Mutational analysis of a minibinder against a DUF1902 domain

The site on the DUF1902 domain-containing protein from Poribacteria bacterium posed a mixed chemical problem. Acidic side chains lay among nonpolar ones across strands, helices and loops, so a binder had to cover hydrophobic surface without burying unpaired charges. All structures and binding outcomes reported here were computed predictions, and none was measured experimentally.

Target sequence: MEVENPKFKRKLFHLDVLIEKQTDCYTAHCLQLDLVTDGDTKADAEAMIVDAISEQITFAIENNLMDHLFQPAPPAEWRKLLYSNHTKKVTLDSEI

Starting binder, 84 residues: MSYEIIKRQFRKLVALIEAVEKEIFPYLNKEEKLKVLRFFQRMAHRLKRLARRSDGKDPEFEREIKELRKYLSEKYDEVRSEKQ

This is the structural model for those sequences.
């Protein structure tokens, strides 16, 4: 019988991203972090928000600033998840 | 994109910078300080880009972003010149 080796503690972040078409770009808004990025295409905006999320969470963990960085977007933005056709769920796997 | 969202992001960035400079920065070495400042510069650059893409124009707010970016650049240069 094989036994799995112990691993470092893992922290999973389940994040909600609203993607919106603007006049000349796309924006991606991570609601848990209230973090916004932009891109020339939907795919660009998606890549930018994933990179920004990873960077911000890494910074927060390394500096013990989670309370400063997890400041969610206002309720009006969260309500858009109920009716928007352009949302994305992002799962970030981070070892502590 | 609404300037309200961008202004909210700016206020959060300023508050974060103030907290870090008060509570964390004094305990960091030179390289750690530079890494933190580069992170802030990337956040400020993103805000500048978002403001430029906004339909509304707010010259005073755009000036505030420029002043923050100048402060971060000057702080970076100051730290870069420190002895270890």
């Amino acid at each position: 019988m094989e036994v799995e080796n112990p691993k470092f503690k893992r922290k999973l972040f389940h994040l909600d991203v609203l993607i919106e078409k603007q006049t000349d770009c796309y924006t991606a808004h991570c609601l848990q972090l209230d973090l916004v990025t932009d891109g020339d295409t939907k795919a660009d905006a998606e890549a930018m928000i994933v990179d920004a999320i990873s960077e911000q969470i890494t910074f927060a963990i390394e500096n013990n600033l989670m309370d400063h960085l997890f400041q969610p977007a206002p309720p009006a933005e969260w309500r858009k998840l109920l009716y928007s056709n352009h949302t994305k769920k992002v799962t970030l796997d981070s070892e502590i | 994109m609404s300037y309200e969202i961008i202004k909210r992001q700016f206020r959060k960035l300023v508050a974060l910078i103030e907290a870090v400079e008060k509570e964390i920065f004094p305990y960091l070495n030179k390289e750690e300080k530079l890494k933190v400042l580069r992170f802030f510069q990337r956040m400020a650059h993103r805000l500048k880009r978002l403001a430029r893409r906004s339909d509304g124009k707010d010259p005073e707010f755009e000036r505030e972003i420029k002043e923050l970016r100048k402060y971060l650049s000057e702080k970076y240069d100051e730290v870069r010149s420190e002895k270890q």

In the starting model, the binder's first helix ran past target D34, H68 and Q71. Its second helix laid nonpolar side chains on target F59 and basic ones against target D38, D40, E55 and E62. Every mutation below was made in the binder, and each trial was compared with the parent sequence, the best design up to that point.

Trial 1. M43N improved predicted affinity over the parent sequence. In the binder's second helix, M43 had made no persistent contact, whereas N43 hydrogen-bonded to target Q56. The shorter amide plausibly suited this polar neighbor better than methionine did. Binder Q9 also shifted, giving up a hydrogen bond to target D34 and settling against target L35 and V36. M43N was carried forward.

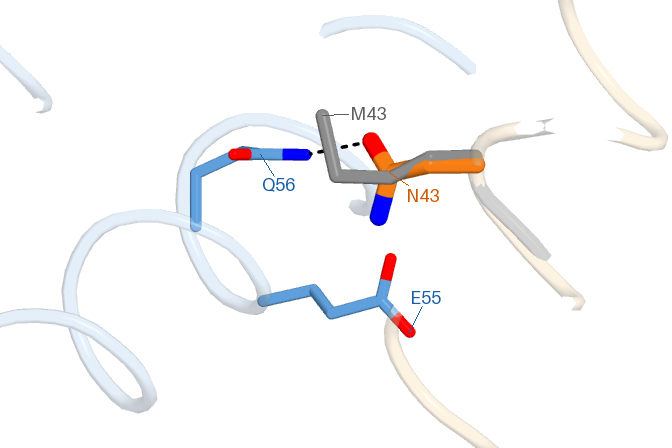
M43N near target E55 and Q56, with the old side chain in gray, the new one in orange and target residues in blue. Each close-up shows one of several predicted models, with close polar atoms joined by dashes; a bond that most other predictions lack is treated as absent in the text.

Trial 2. Introduced into this parent, Q9L was a large setback for predicted binding. Q9, in the first helix, had rested on target L35 and V36, but the variant could not be placed reliably on the target. Leucine would ordinarily suit such nonpolar neighbors, so the contacts did not explain the result. The mutation was not kept.

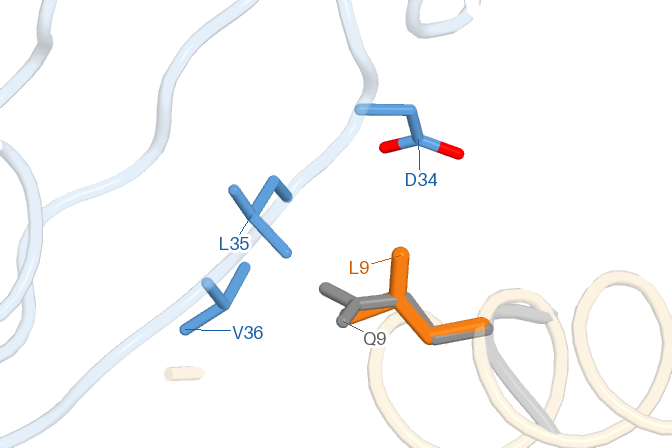
Q9L overlaid on the parent's pose, with target D34, L35 and V36.

Trial 3. V20A+L50Y was predicted to be worse. Binder L50 had lain against target V36 and D38, and Y50 added contact with target T37 and a hydrogen bond to the target V36 backbone. In the first helix, V20 had grazed target F59 and L65, while A20 grazed only L65. The added contacts thus brought no net benefit, although the loss could not be assigned to either mutation. Both were dropped.

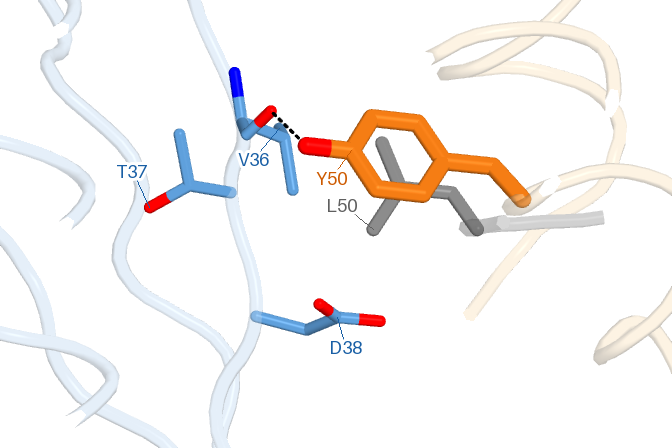
L50Y with target V36, T37 and D38.

Trial 4. V36I+R53K had essentially no effect on predicted binding. Binder I36 stayed on target F59, as the valine had, and also reached target N63. K53 preserved the arginine's contact with target C25 and its salt bridge to target D38, but lost the bridge to target D40. Either both changes were minor or they offset each other. The parent sequence was unchanged.

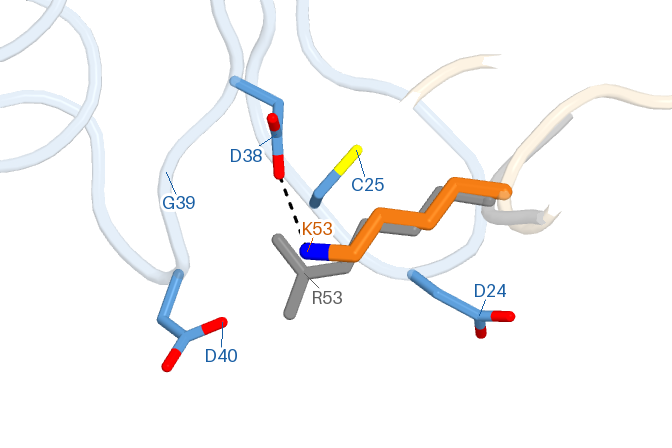
R53K with target C25, D38 and D40.

Trial 5. The Q9Y+L16V+L50I variant was predicted to engage the target far less strongly than the parent sequence did. Binder Q9 had touched target L35 and V36, L16 had covered target F59 and H68, and L50 had met target V36 and D38. No dependable pose emerged for the variant. The bulky tyrosine may have fitted poorly, or the beta-branched replacements may have strained their helices, but these possibilities were not separated. None was retained.

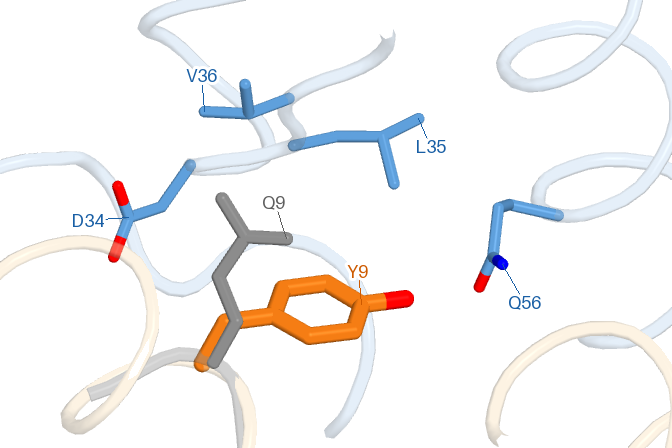
Q9Y overlaid on the parent's pose, with target D34, L35, V36 and Q56.

Trial 6. With K12E+F39L+R49A, predicted affinity fell sharply, and the binder's position on the target became uncertain. K12 had formed a salt bridge with target D34 and a hydrogen bond to the target Q71 backbone. F39 had spanned target E55, Q56 and F59, and R49 had paired with target D38. Reversing one positive charge and removing another probably made the binder a poorer match for this acidic surface, though the smaller side chain at 39 may have contributed. The set was discarded.

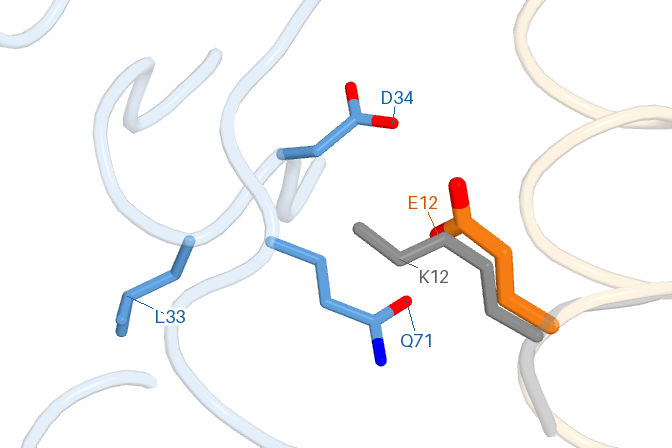
K12E overlaid on the parent's pose, with target L33, D34 and Q71.

Trial 7. I24V+L28K+V36I was an improvement for predicted binding. Binder I24 had rested on target L65, whereas V24 only brushed target N63 and L65. Loop residue L28 had had no steady partner, and K28 came into light contact with target E62 and N63. Position 36 remained on target F59. A lysine near the glutamate may have helped electrostatically, but these faint contacts did not clearly account for the gain. All three mutations entered the parent sequence.

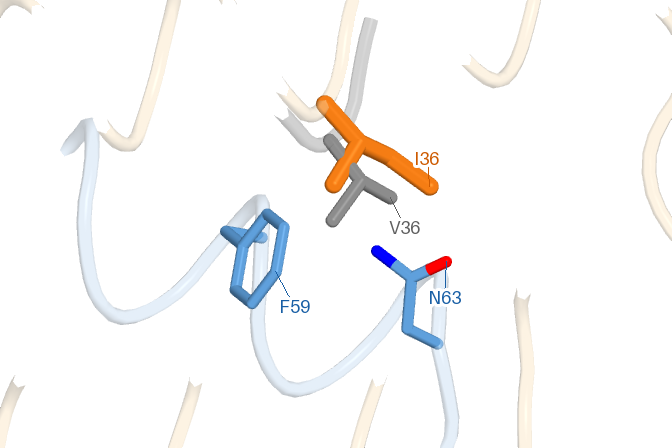
V36I in the binder, with target F59 and N63.

Trial 8. F39Y+R49V made no appreciable difference to predicted binding. Y39 covered target E55, Q56 and F59 just as the phenylalanine had. V49 lost the salt bridge to target D38 and scarcely reached that residue, and binder N43 lost its hydrogen bond to target Q56. The bridge from position 49 therefore appeared dispensable in this combination. Neither mutation was adopted.

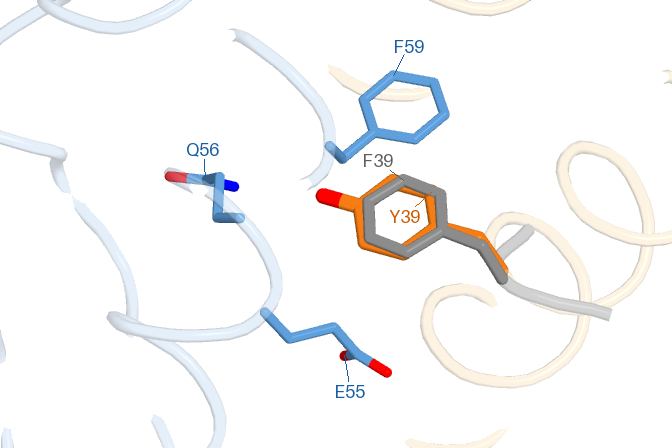
F39Y with target E55, Q56 and F59.

Trial 9. F39W+R46M+R49A greatly weakened predicted binding. W39 remained against target Q56 and F59 and hydrogen-bonded to target E55. M46 exchanged the arginine's hydrogen bond to the target V36 backbone for contact with target T37, and A49 no longer reached target D38. The salt bridge between binder K35 and target E62 also disappeared. Removing two arginines together from an acidic site was a plausible cause, as was the bulk of tryptophan. The parent sequence stood.

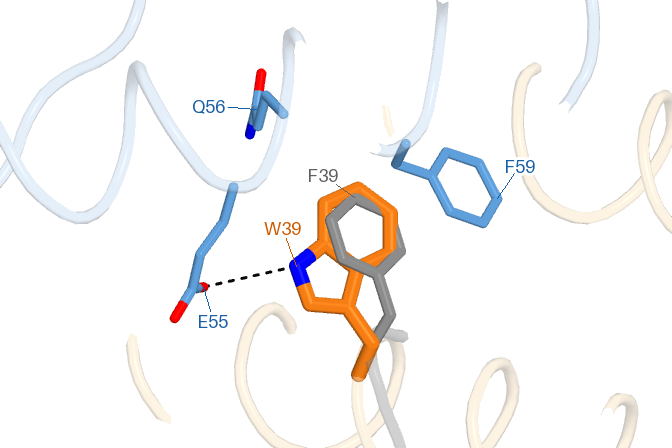
F39W with target E55, Q56 and F59.

Trial 10. The K12Q+R46M variant was predicted to engage the target about as strongly as the parent sequence did. Q12 still touched target Q71 but lacked the lysine's hydrogen bonds to the backbone of target L33 and Q71. M46 again met target T37 in place of the arginine's backbone hydrogen bond. Its tolerance here suggested that R46M alone had not caused the drop in trial 9. Neither change was kept.

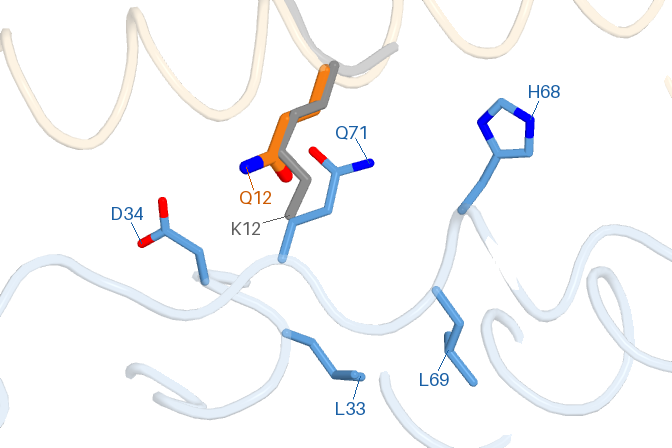
K12Q with target L33, D34 and Q71.

Trial 11. Q9D+F39L+R53N left predicted affinity roughly where it was. D9 reproduced the glutamine's contacts with target L35 and V36, including a hydrogen bond to the V36 backbone. L39 held target E55 and F59 but not Q56, and N53 replaced the salt bridges to target D38 and D40 with a hydrogen bond to D38. The bridge from binder K35 to target E62 was again lost. Neither an aromatic ring at 39 nor a charge at 53 seemed essential. The mutations were not carried forward.

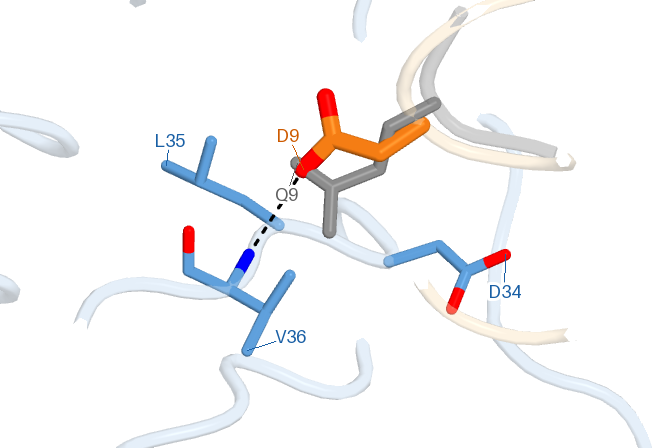
Q9D with target D34, L35 and V36.

Trial 12. A15N+I36A was a neutral change for predicted binding. Position 15, in the first helix, made no lasting target contact as either residue. Binder A36 still touched target F59 despite its smaller size, and binder V20 also came to rest on that ring, perhaps compensating. The parent sequence was retained.

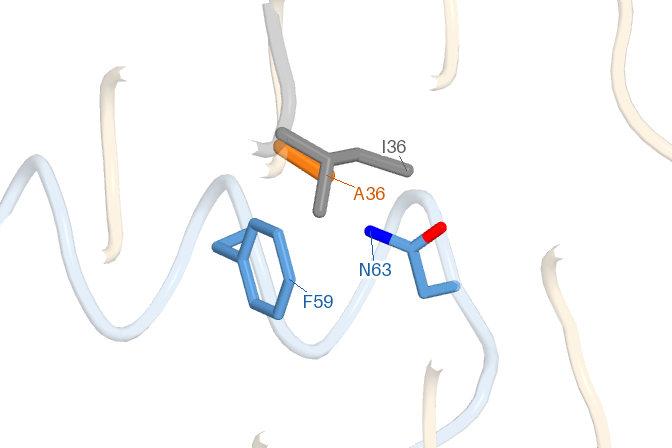
I36A with target F59 and N63.

Trial 13. K12E+A15F+L16S was judged worse for predicted binding. E12 lost the lysine's hydrogen bonds to the backbone of target L33 and Q71 and only grazed Q71. S16 gave up the leucine's contact with target F59 and H68, while F15 found no partner. A carboxylate cannot donate hydrogen bonds to backbone carbonyls and would be repelled by target D34, and serine offers little nonpolar surface. Either could have caused the decline. All three were rejected.

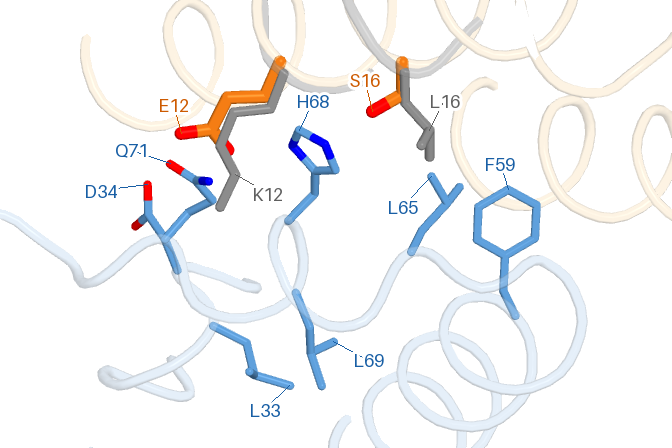
K12E and L16S with target L33, D34, F59, H68 and Q71.

Trial 14. A15R+I36L+F40L did not materially alter predicted binding. R15 made only glancing contact with target H68 and Q71. Binder L36 took over the isoleucine's place on target F59, whereas L40 lost the phenylalanine's contact with it. Other binder side chains presumably covered that ring adequately. The parent sequence did not change.

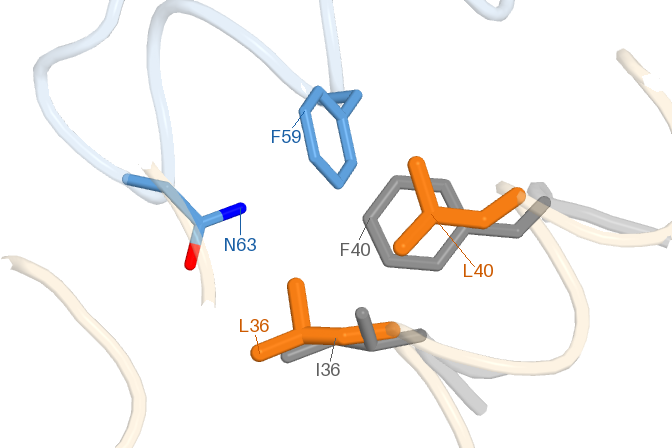
I36L and F40L with target F59 and N63.

Trial 15. The Q9L+A19L variant was predicted to engage the target more strongly than the parent sequence did. L9 lay against target D34 and V36, without the glutamine's backbone hydrogen bond. A19 had hardly reached target H68, but the longer L19 packed against it. Binder R46 gained a salt bridge to target E55 and K28 a hydrogen bond to the target E62 backbone, while N43 lost its bond to target Q56. Better coverage of H68 may have helped, but A19L was not tested alone. The contrast with trial 2 suggested that the effect of Q9L depended on the surrounding sequence. Both mutations were carried forward.

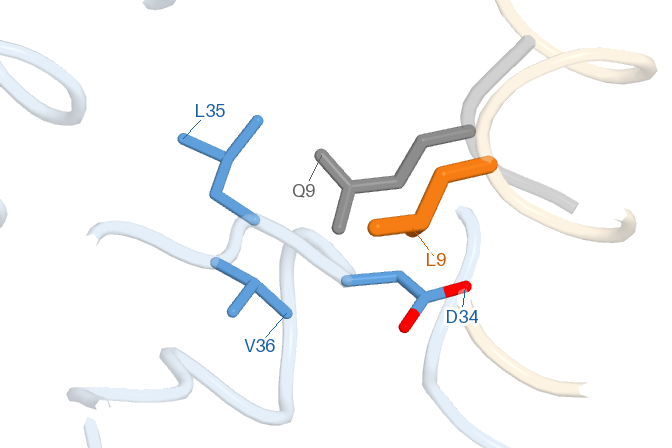
Q9L with target D34, L35 and V36.

Trial 16. With M1L+R63A+E64K, predicted affinity was largely unchanged. Binder L1 kept the hydrogen bond from its backbone to target Q22 but lost the methionine's contact with target T27 and V36, which appeared to matter little. Binder positions 63 and 64, in the third helix, had no steady target contact before or after. These mutations were not adopted.

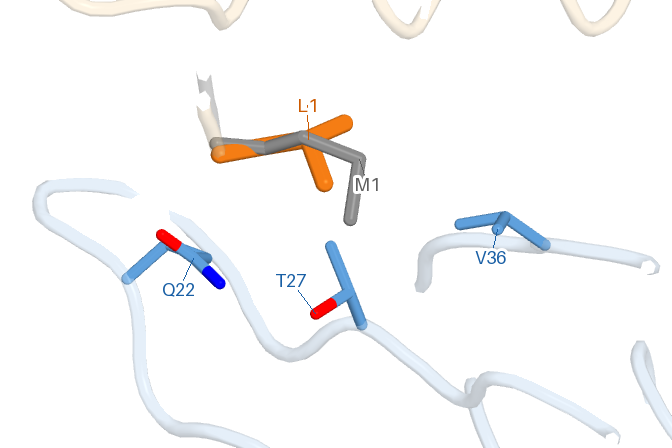
M1L with target Q22, T27 and V36.

The best design was that of trial 15, which carried Q9L+A19L+I24V+L28K+V36I+M43N. It was predicted to bind far better than the starting binder, and its interface was modelled with confidence.

Final sequence: MSYEIIKRLFRKLVALIELVEKEVFPYKNKEEKLKILRFFQRNAHRLKRLARRSDGKDPEFEREIKELRKYLSEKYDEVRSEKQ

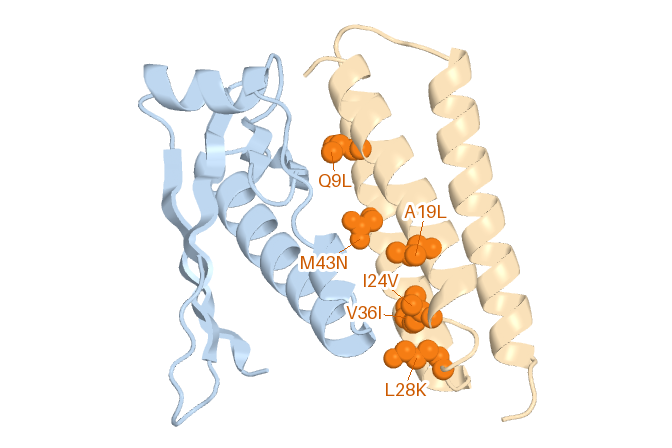
The final complex, with the target in pale blue, the binder in pale orange and side chains that differ from the start as orange spheres.

Overall, the predictions favored a nonpolar patch flanked by basic side chains. Binder L16, I36, F39 and F40 covered target F59, with L19 on target H68, V24 on target L65, and L9 and L50 on target V36. Size was flexible at position 36, and tyrosine or leucine was tolerated at 39. Around this patch, binder R8 and K12 paired with target D34, K35 with E62, R42 and R46 with E55, and R49 and R53 with D38, while K28 hydrogen-bonded to target E62 and N63. Asparagine was favored over methionine at 43, although its hydrogen bond did not persist.

Single positive charges could often be spared, but the predictions disfavored variants that removed two at once or placed an acid at position 12. Variants that shortened L16, replaced L50, or introduced tyrosine at 9 or tryptophan at 39 also fared poorly. All of these changes came in combinations, so they were reasons for caution rather than established individual effects.